# Shaping a nanobody against an aldolase

The target is a gammaproteobacterial protein annotated as 2,4-dihydroxyhept-2-ene-1,7-dioic acid aldolase, possibly just one domain of it. The binding site is mostly helical, with contributions from strands and loops.

Target sequence: MFQAQTTVQAQKADKYIKTLAKHFSKKVTVENNEGVSKIIFSMGTCKMTLNNDTISLHCESSHQDGLEVVKDIISSHLIMLKELRSISIEWQDEMLIKD

Starting nanobody: DVQLVESGGGLVQAGGSLGLSCAASGTSYEAALMGWYRQAPGKQREMVATSSRFVRPRYADSAKGRFTISRDNAKNTVYLQMNSLKPEDTAVYYCNYILVDELLEYADYWGQGTQVTVSS

Here is the predicted structure of the unmutated complex.
Amino acid sequence: MFQAQTTVQAQKADKYIKTLAKHFSKKVTVENNEGVSKIIFSMGTCKMTLNNDTISLHCESSHQDGLEVVKDIISSHLIMLKELRSISIEWQDEMLIKD
Amino acid sequence: DVQLVESGGGLVQAGGSLGLSCAASGTSYEAALMGWYRQAPGKQREMVATSSRFVRPRYADSAKGRFTISRDNAKNTVYLQMNSLKPEDTAVYYCNYILVDELLEYADYWGQGTQVTVSS
């Protein structure tokens, strides 16, 4: 399992996570659970977690190229949000070996 | 239908350089991921380099410092500049595009390959 994580900060973080979840739900399955939204793509997943003014994003895929695609989709949507338009998004990649 | 056309392969002496290119046609979608892969005789295909729109390029260890991937999104074209070539770089090089449509469905496409031969 390949993973990548990043965080973004915004004064409207709670509104942004809801806006993103609603947008994605028009196209793919989104599971919502108390401040966590899990977006389920065909090539992987992304969990969005709200913590105060921070959105944590955790992407996973069984394939490295699938992970890069999920990161690209998430990044392109984050920079459309007004407070995040000019940020530089830095992902921290990690490969997990699961038993 | 999406078609990928590679060019730039050929025969080169060890220590030499080649530039590969791959252009996509038959789509209006910007590629989420573009990449170069290679397959030497009797071996599995391996990643050489990948480029996305928002993340730094990834390189195989064998390519780092010698190869450079770049992309021109307006032309839907990916390039691979290969310097300091070694006989071990001899392989068929394939470009790979991953497109994501309006429904966030992903499809990957491959070129037919271009031969790179590095003589000692």

Every structure and binding effect described here is computed, not measured. Residues are numbered sequentially along each chain, not by an antibody scheme.

At the outset, the nanobody's CDR1 and CDR2 loops meet an acidic stretch that includes target D65, E68 and D72, while CDR3 reaches toward target F24, F41 and I73. All mutations are in the nanobody. Each design is made from, and compared with, the running best, initially the starting sequence.

## The CDR2 and CDR3 surfaces

What does F54->Y do in CDR2? It is predicted to be neutral. Tyrosine keeps phenylalanine's contacts with target S75, S76 and I79 but loses the one with D72. The added hydroxyl brings no apparent benefit, and F54 stays.

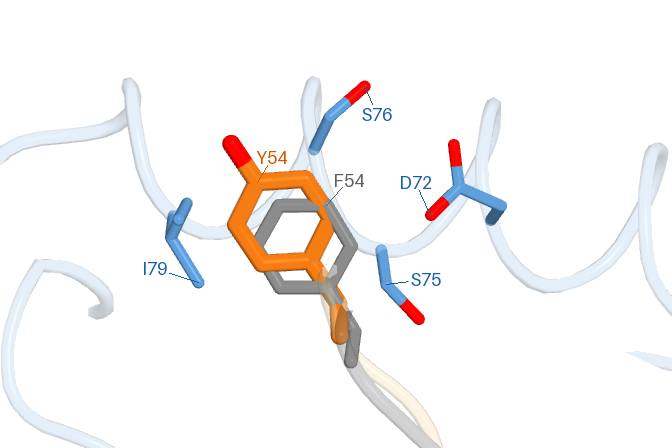
F54->Y beside target D72, S75, S76 and I79, with the old side chain gray, the new one orange and target residues blue. Dashes in these pictures mark polar contacts in a single prediction; the description keeps to bonds found in a majority of the models.

How does F54->P/Y106->I fare? The design is a poorer predicted binder, and its position on the target becomes uncertain. It removes the rings that lay against target D72, S75, S76 and I79 (from CDR2) and M43 (from CDR3). Either loss, or proline's backbone constraint, could be responsible.

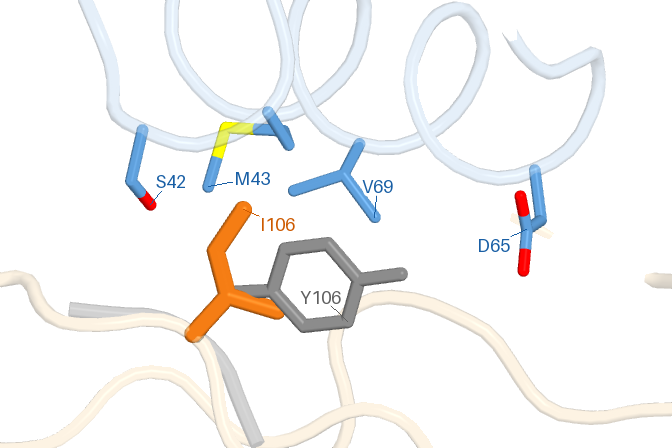
Y106->I overlaid on the earlier pose, near target S42, M43, D65 and V69.

What follows from I98->H/L104->Y in CDR3? Predicted affinity increases greatly. H98 keeps isoleucine's contacts with target D65 and V69 and adds a hydrogen bond to D65. Y104 fills leucine's pocket among target F24, K27, V28, F41 and I73, and also hydrogen-bonds to H23 and H77. Both seem to add polar partners without sacrificing packing, though their shares cannot be separated. This becomes the running best.

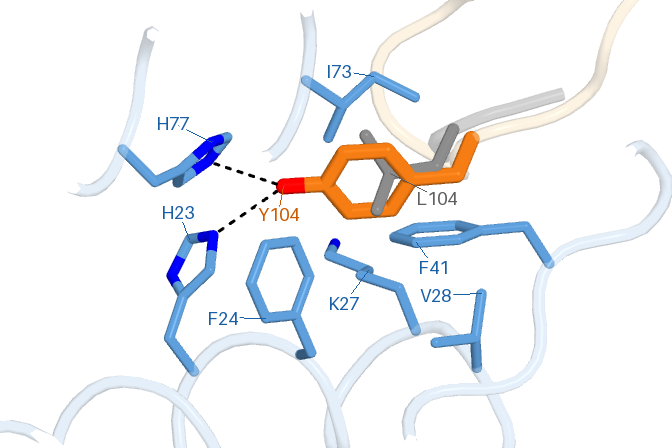
L104->Y among target H23, F24, K27, V28, F41, I73 and H77.

And E102->D/Y104->W, in the same loop? The modelled interface deteriorates sharply. D102 gains a backbone hydrogen bond to target K27, which glutamate only grazed. Tryptophan, however, loses both histidine hydrogen bonds and the F41 contact. A poor fit for the larger ring is plausible, but neither mutation is tested alone.

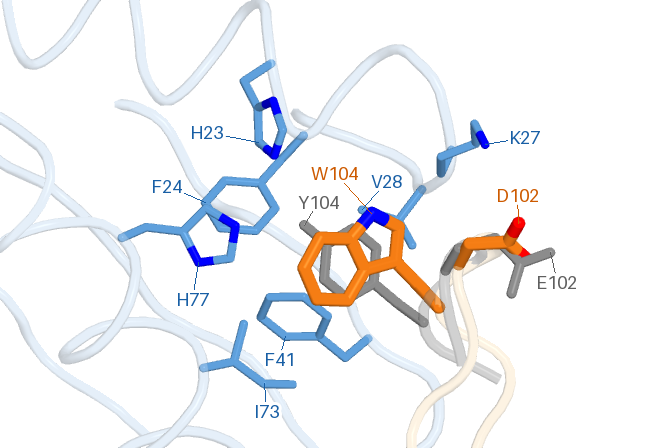
E102->D/Y104->W with target H23, F24, K27, V28, F41, I73 and H77.

What happens with R53->Q/L103->K? The pair is predicted to be strongly deleterious, and the nanobody sits differently. In CDR2, R53 had a salt bridge and a backbone hydrogen bond with target D72, whereas glutamine merely brushes I79. In CDR3, L103 leaned on target K27, whereas lysine finds no lasting partner. The lost charge pair and repulsion between lysines are both possible causes.

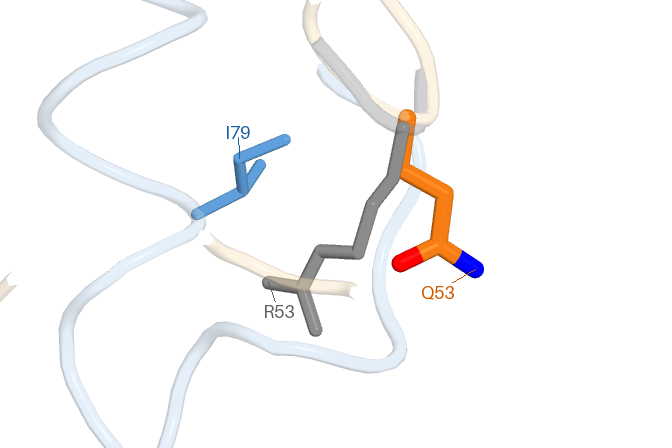
R53->Q near target I79, with the earlier binder overlaid on the new pose.

How does Y106->R perform on its own? It gives a better predicted binder and the new running best. Arginine retains tyrosine's contacts with target M43 and V69 and adds a salt bridge to D65. A long, positively tipped side chain suits this mixed surface, but contacts also shift around target D72, so the bridge may not explain the gain.

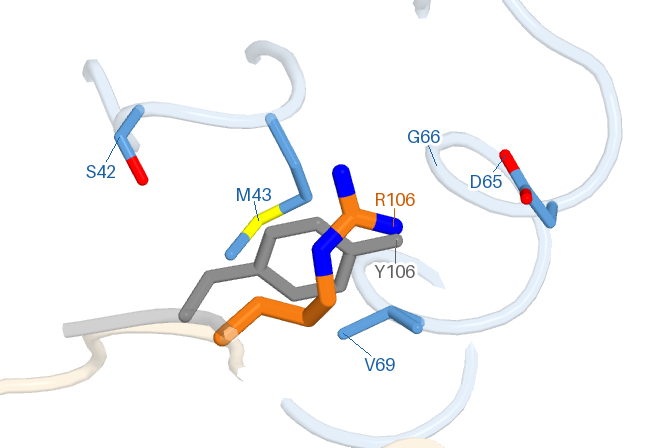
Y106->R near target S42, M43, D65, G66 and V69.

## CDR3 and its neighbouring loops

What is the effect of L33->R/Y104->F? It is expected to hurt badly, and no reliable binding arrangement emerges. L33, in CDR1, rested against target D65 and E68, where arginine might complement the charge yet be too long. Phenylalanine lacks the hydroxyl that can bond to target H23 and H77. The blame cannot be divided.

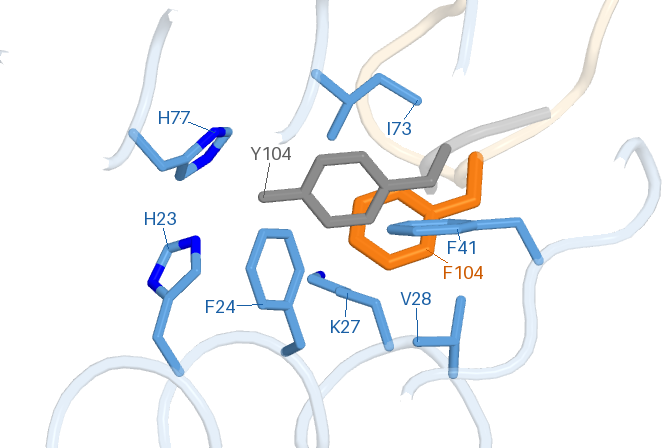
Y104->F overlaid on the earlier pose, among target H23, F24, F41 and H77.

Does V100->T in CDR3 make a difference? Predicted affinity decreases steeply. Valine sits against target I73, while threonine makes only glancing contact with V69 and I73. The two side chains are similar in shape, so the likely cost is placing a hydroxyl on a nonpolar patch.

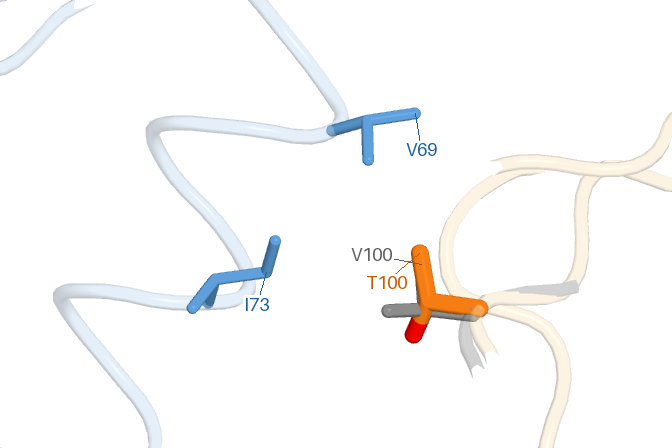
V100->T beside target V69 and I73.

Where does R106->P lead? The modelled interface deteriorates. Proline still touches target M43 but loses V69 and the salt bridge to D65. It probably lacks the reach, and may also constrain the loop.

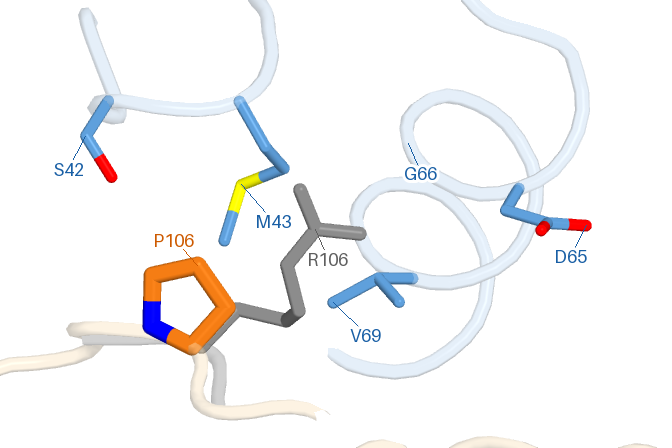
R106->P near target M43, D65 and V69.

What about F54->T/Y104->P? This is a far poorer predicted binder, with no dependable placement on the target. One ring is taken from the helix bearing target S75, S76 and I79, and another from the pocket by F24 and F41. Neither small replacement seems able to cover the same surface, though their separate effects are unknown.

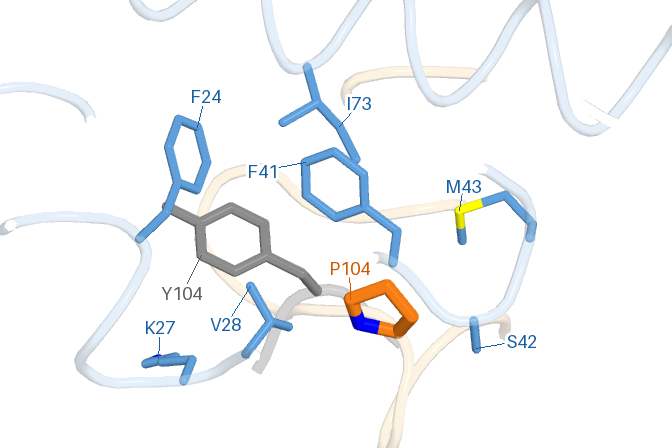
Y104->P near target F24, K27, V28, F41 and I73.

How does the single mutation Y104->I turn out? It is predicted to be highly deleterious. Tyrosine's pocket contacts and hydrogen bonds to target H23 and H77 vanish, and isoleucine makes no stable contact. Nearby, the nanobody's V100 loses target I73 and its E105 loses target S42. Leucine did occupy this pocket, so shape seems to matter as well as hydrophobicity.

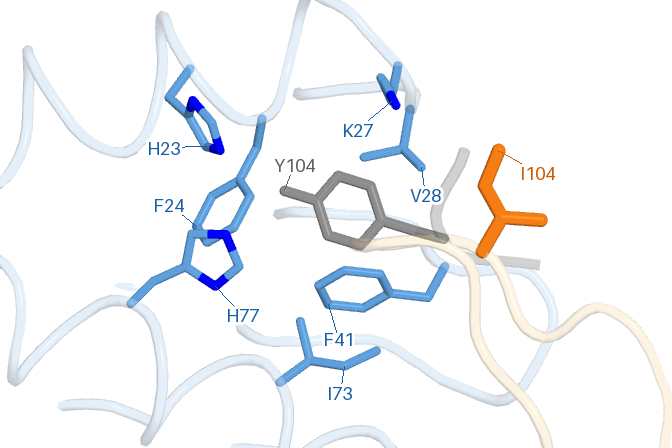
Y104->I with target H23, F24, K27, V28, F41, I73 and H77.

## CDR1 and CDR2 along the acidic helix

What does R58->Y bring to CDR2? It is expected to hurt. Both side chains lie against target Q64 and E68, so the local contacts do not explain the decline. Losing a positive charge near acidic residues may contribute, as may the nanobody's A32 and F54 losing contact with target D72.

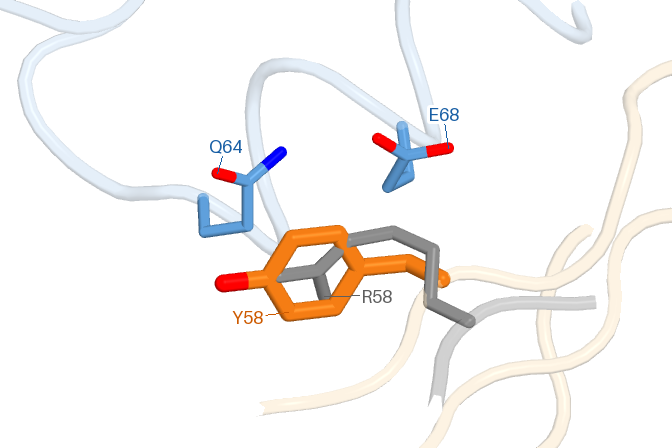
R58->Y beside target Q64 and E68.

How does CDR1 respond to A32->E? Predicted affinity decreases drastically, and the model cannot place the nanobody with confidence. Alanine tucks against target D72. Glutamate would bring bulk and negative charge close to D72 and E68, suggesting crowding, repulsion or both.

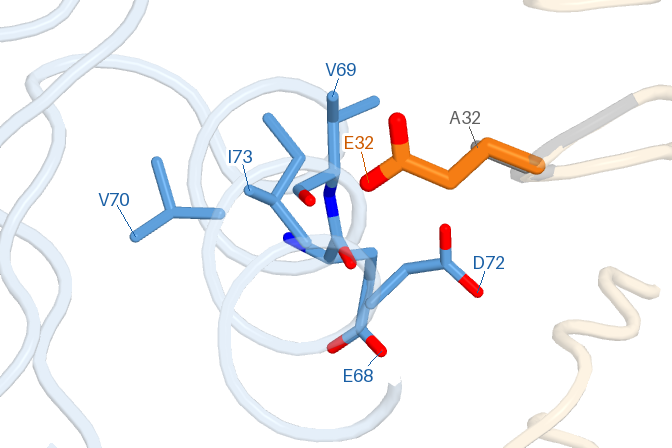
A32->E overlaid on the earlier pose, near target E68, V69, D72 and I73.

## CDR3 around the pocket's rim

What comes of R106->L? The modelled interface is about as good as before, and R106 stays. Leucine keeps the contacts with target M43 and V69 but has no salt bridge to D65. The bridge therefore looks dispensable, perhaps because leucine packs well or because new contacts elsewhere compensate, including a hydrogen bond from nanobody Y37 to target D65.

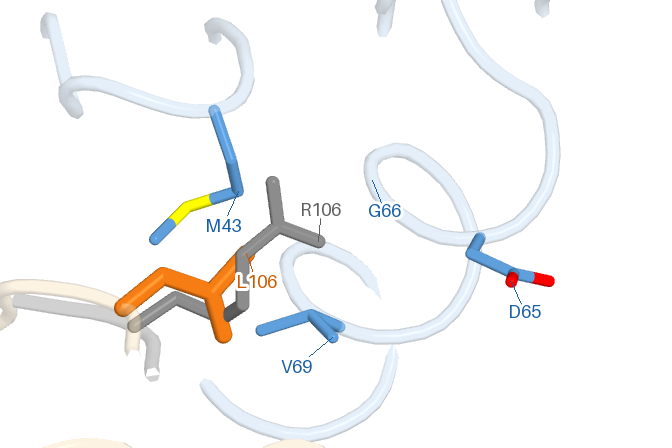
R106->L near target M43, D65, G66 and V69.

What does L103->N change? Predicted affinity increases, making this the running best. Leucine simply rested against target K27, whereas asparagine hydrogen-bonds to it. A neutral acceptor plausibly suits lysine's charged tip. The nanobody's S52 and R53 also gain contacts with target D72, while its F54 loses one.

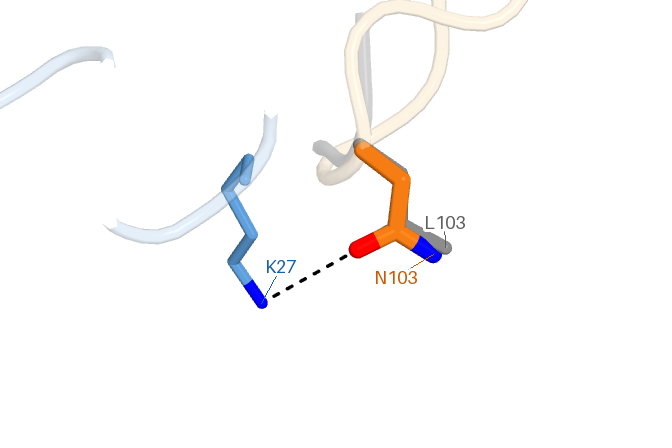
L103->N beside target K27.

With N103 in place, how does R106->P behave? It is again predicted to be deleterious. The contact with target M43 survives, but the D65 salt bridge goes, and CDR2 contacts with D72 rearrange. Since leucine did without that bridge, proline's short reach or rigid backbone is the likelier problem.

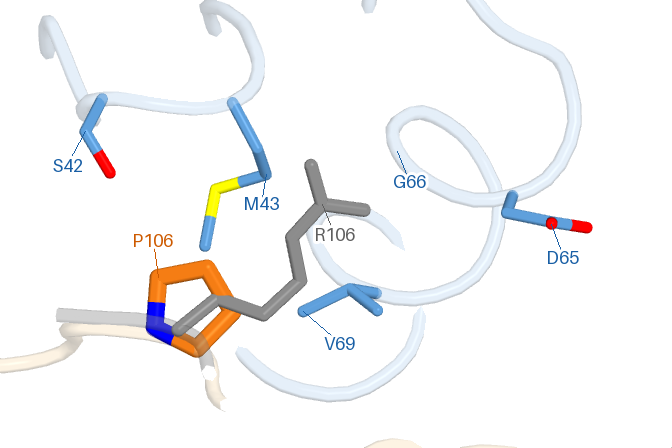
R106->P in the N103 design, near target M43, D65 and V69.

What is the result of E105->Q? Predicted affinity is essentially unchanged, so E105 stays. Glutamate's hydrogen bond to target S42 fades to a faint contact. The nanobody's R106 also loses its salt bridge to target D65, while its Y37 gains a hydrogen bond there. These polar contacts appear to be minor or interchangeable.

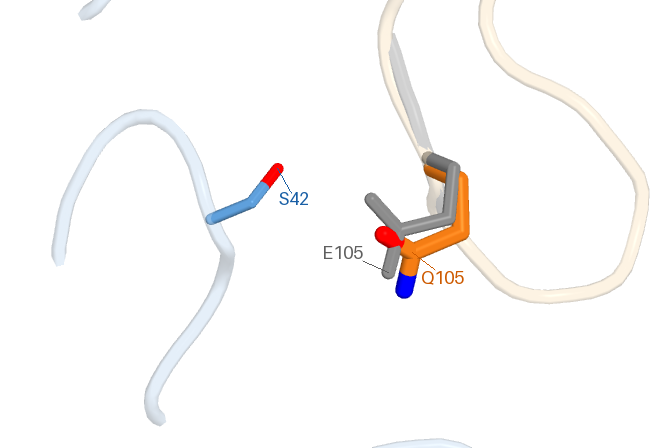
E105->Q beside target S42.

## The whole interface

The best design overall carries I98->H/L103->N/L104->Y/Y106->R, all in CDR3. It is a far better predicted binder than the starting nanobody, and its interface is modelled with confidence.

Final nanobody: DVQLVESGGGLVQAGGSLGLSCAASGTSYEAALMGWYRQAPGKQREMVATSSRFVRPRYADSAKGRFTISRDNAKNTVYLQMNSLKPEDTAVYYCNYHLVDENYERADYWGQGTQVTVSS

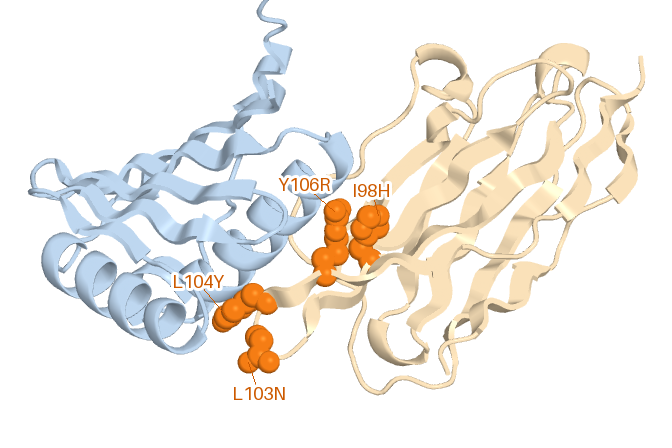
The final complex, with the target pale blue, the nanobody pale orange and side chains that differ from the start as orange spheres.

The predictions favor tyrosine at nanobody position 104, filling the target's hydrophobic pocket and bonding to H23 and H77. It is supported by nonpolar V100 against target I73 and a neutral hydrogen-bond acceptor at 103 for target K27. H98 fits beside target D65, though its own contribution is never isolated. Position 106 does well with arginine or leucine against target M43, and 105 accepts glutamate or glutamine.

Along the acidic helix, the predictions favor keeping small A32, an aromatic ring at 54 and arginine at 58. R53, paired with target D72, and L33 also look worth keeping, though each is changed only alongside another mutation. The substitutions to avoid, on these predictions, are glutamate at 32, tyrosine at 58, threonine at 100, isoleucine at 104 and proline at 106.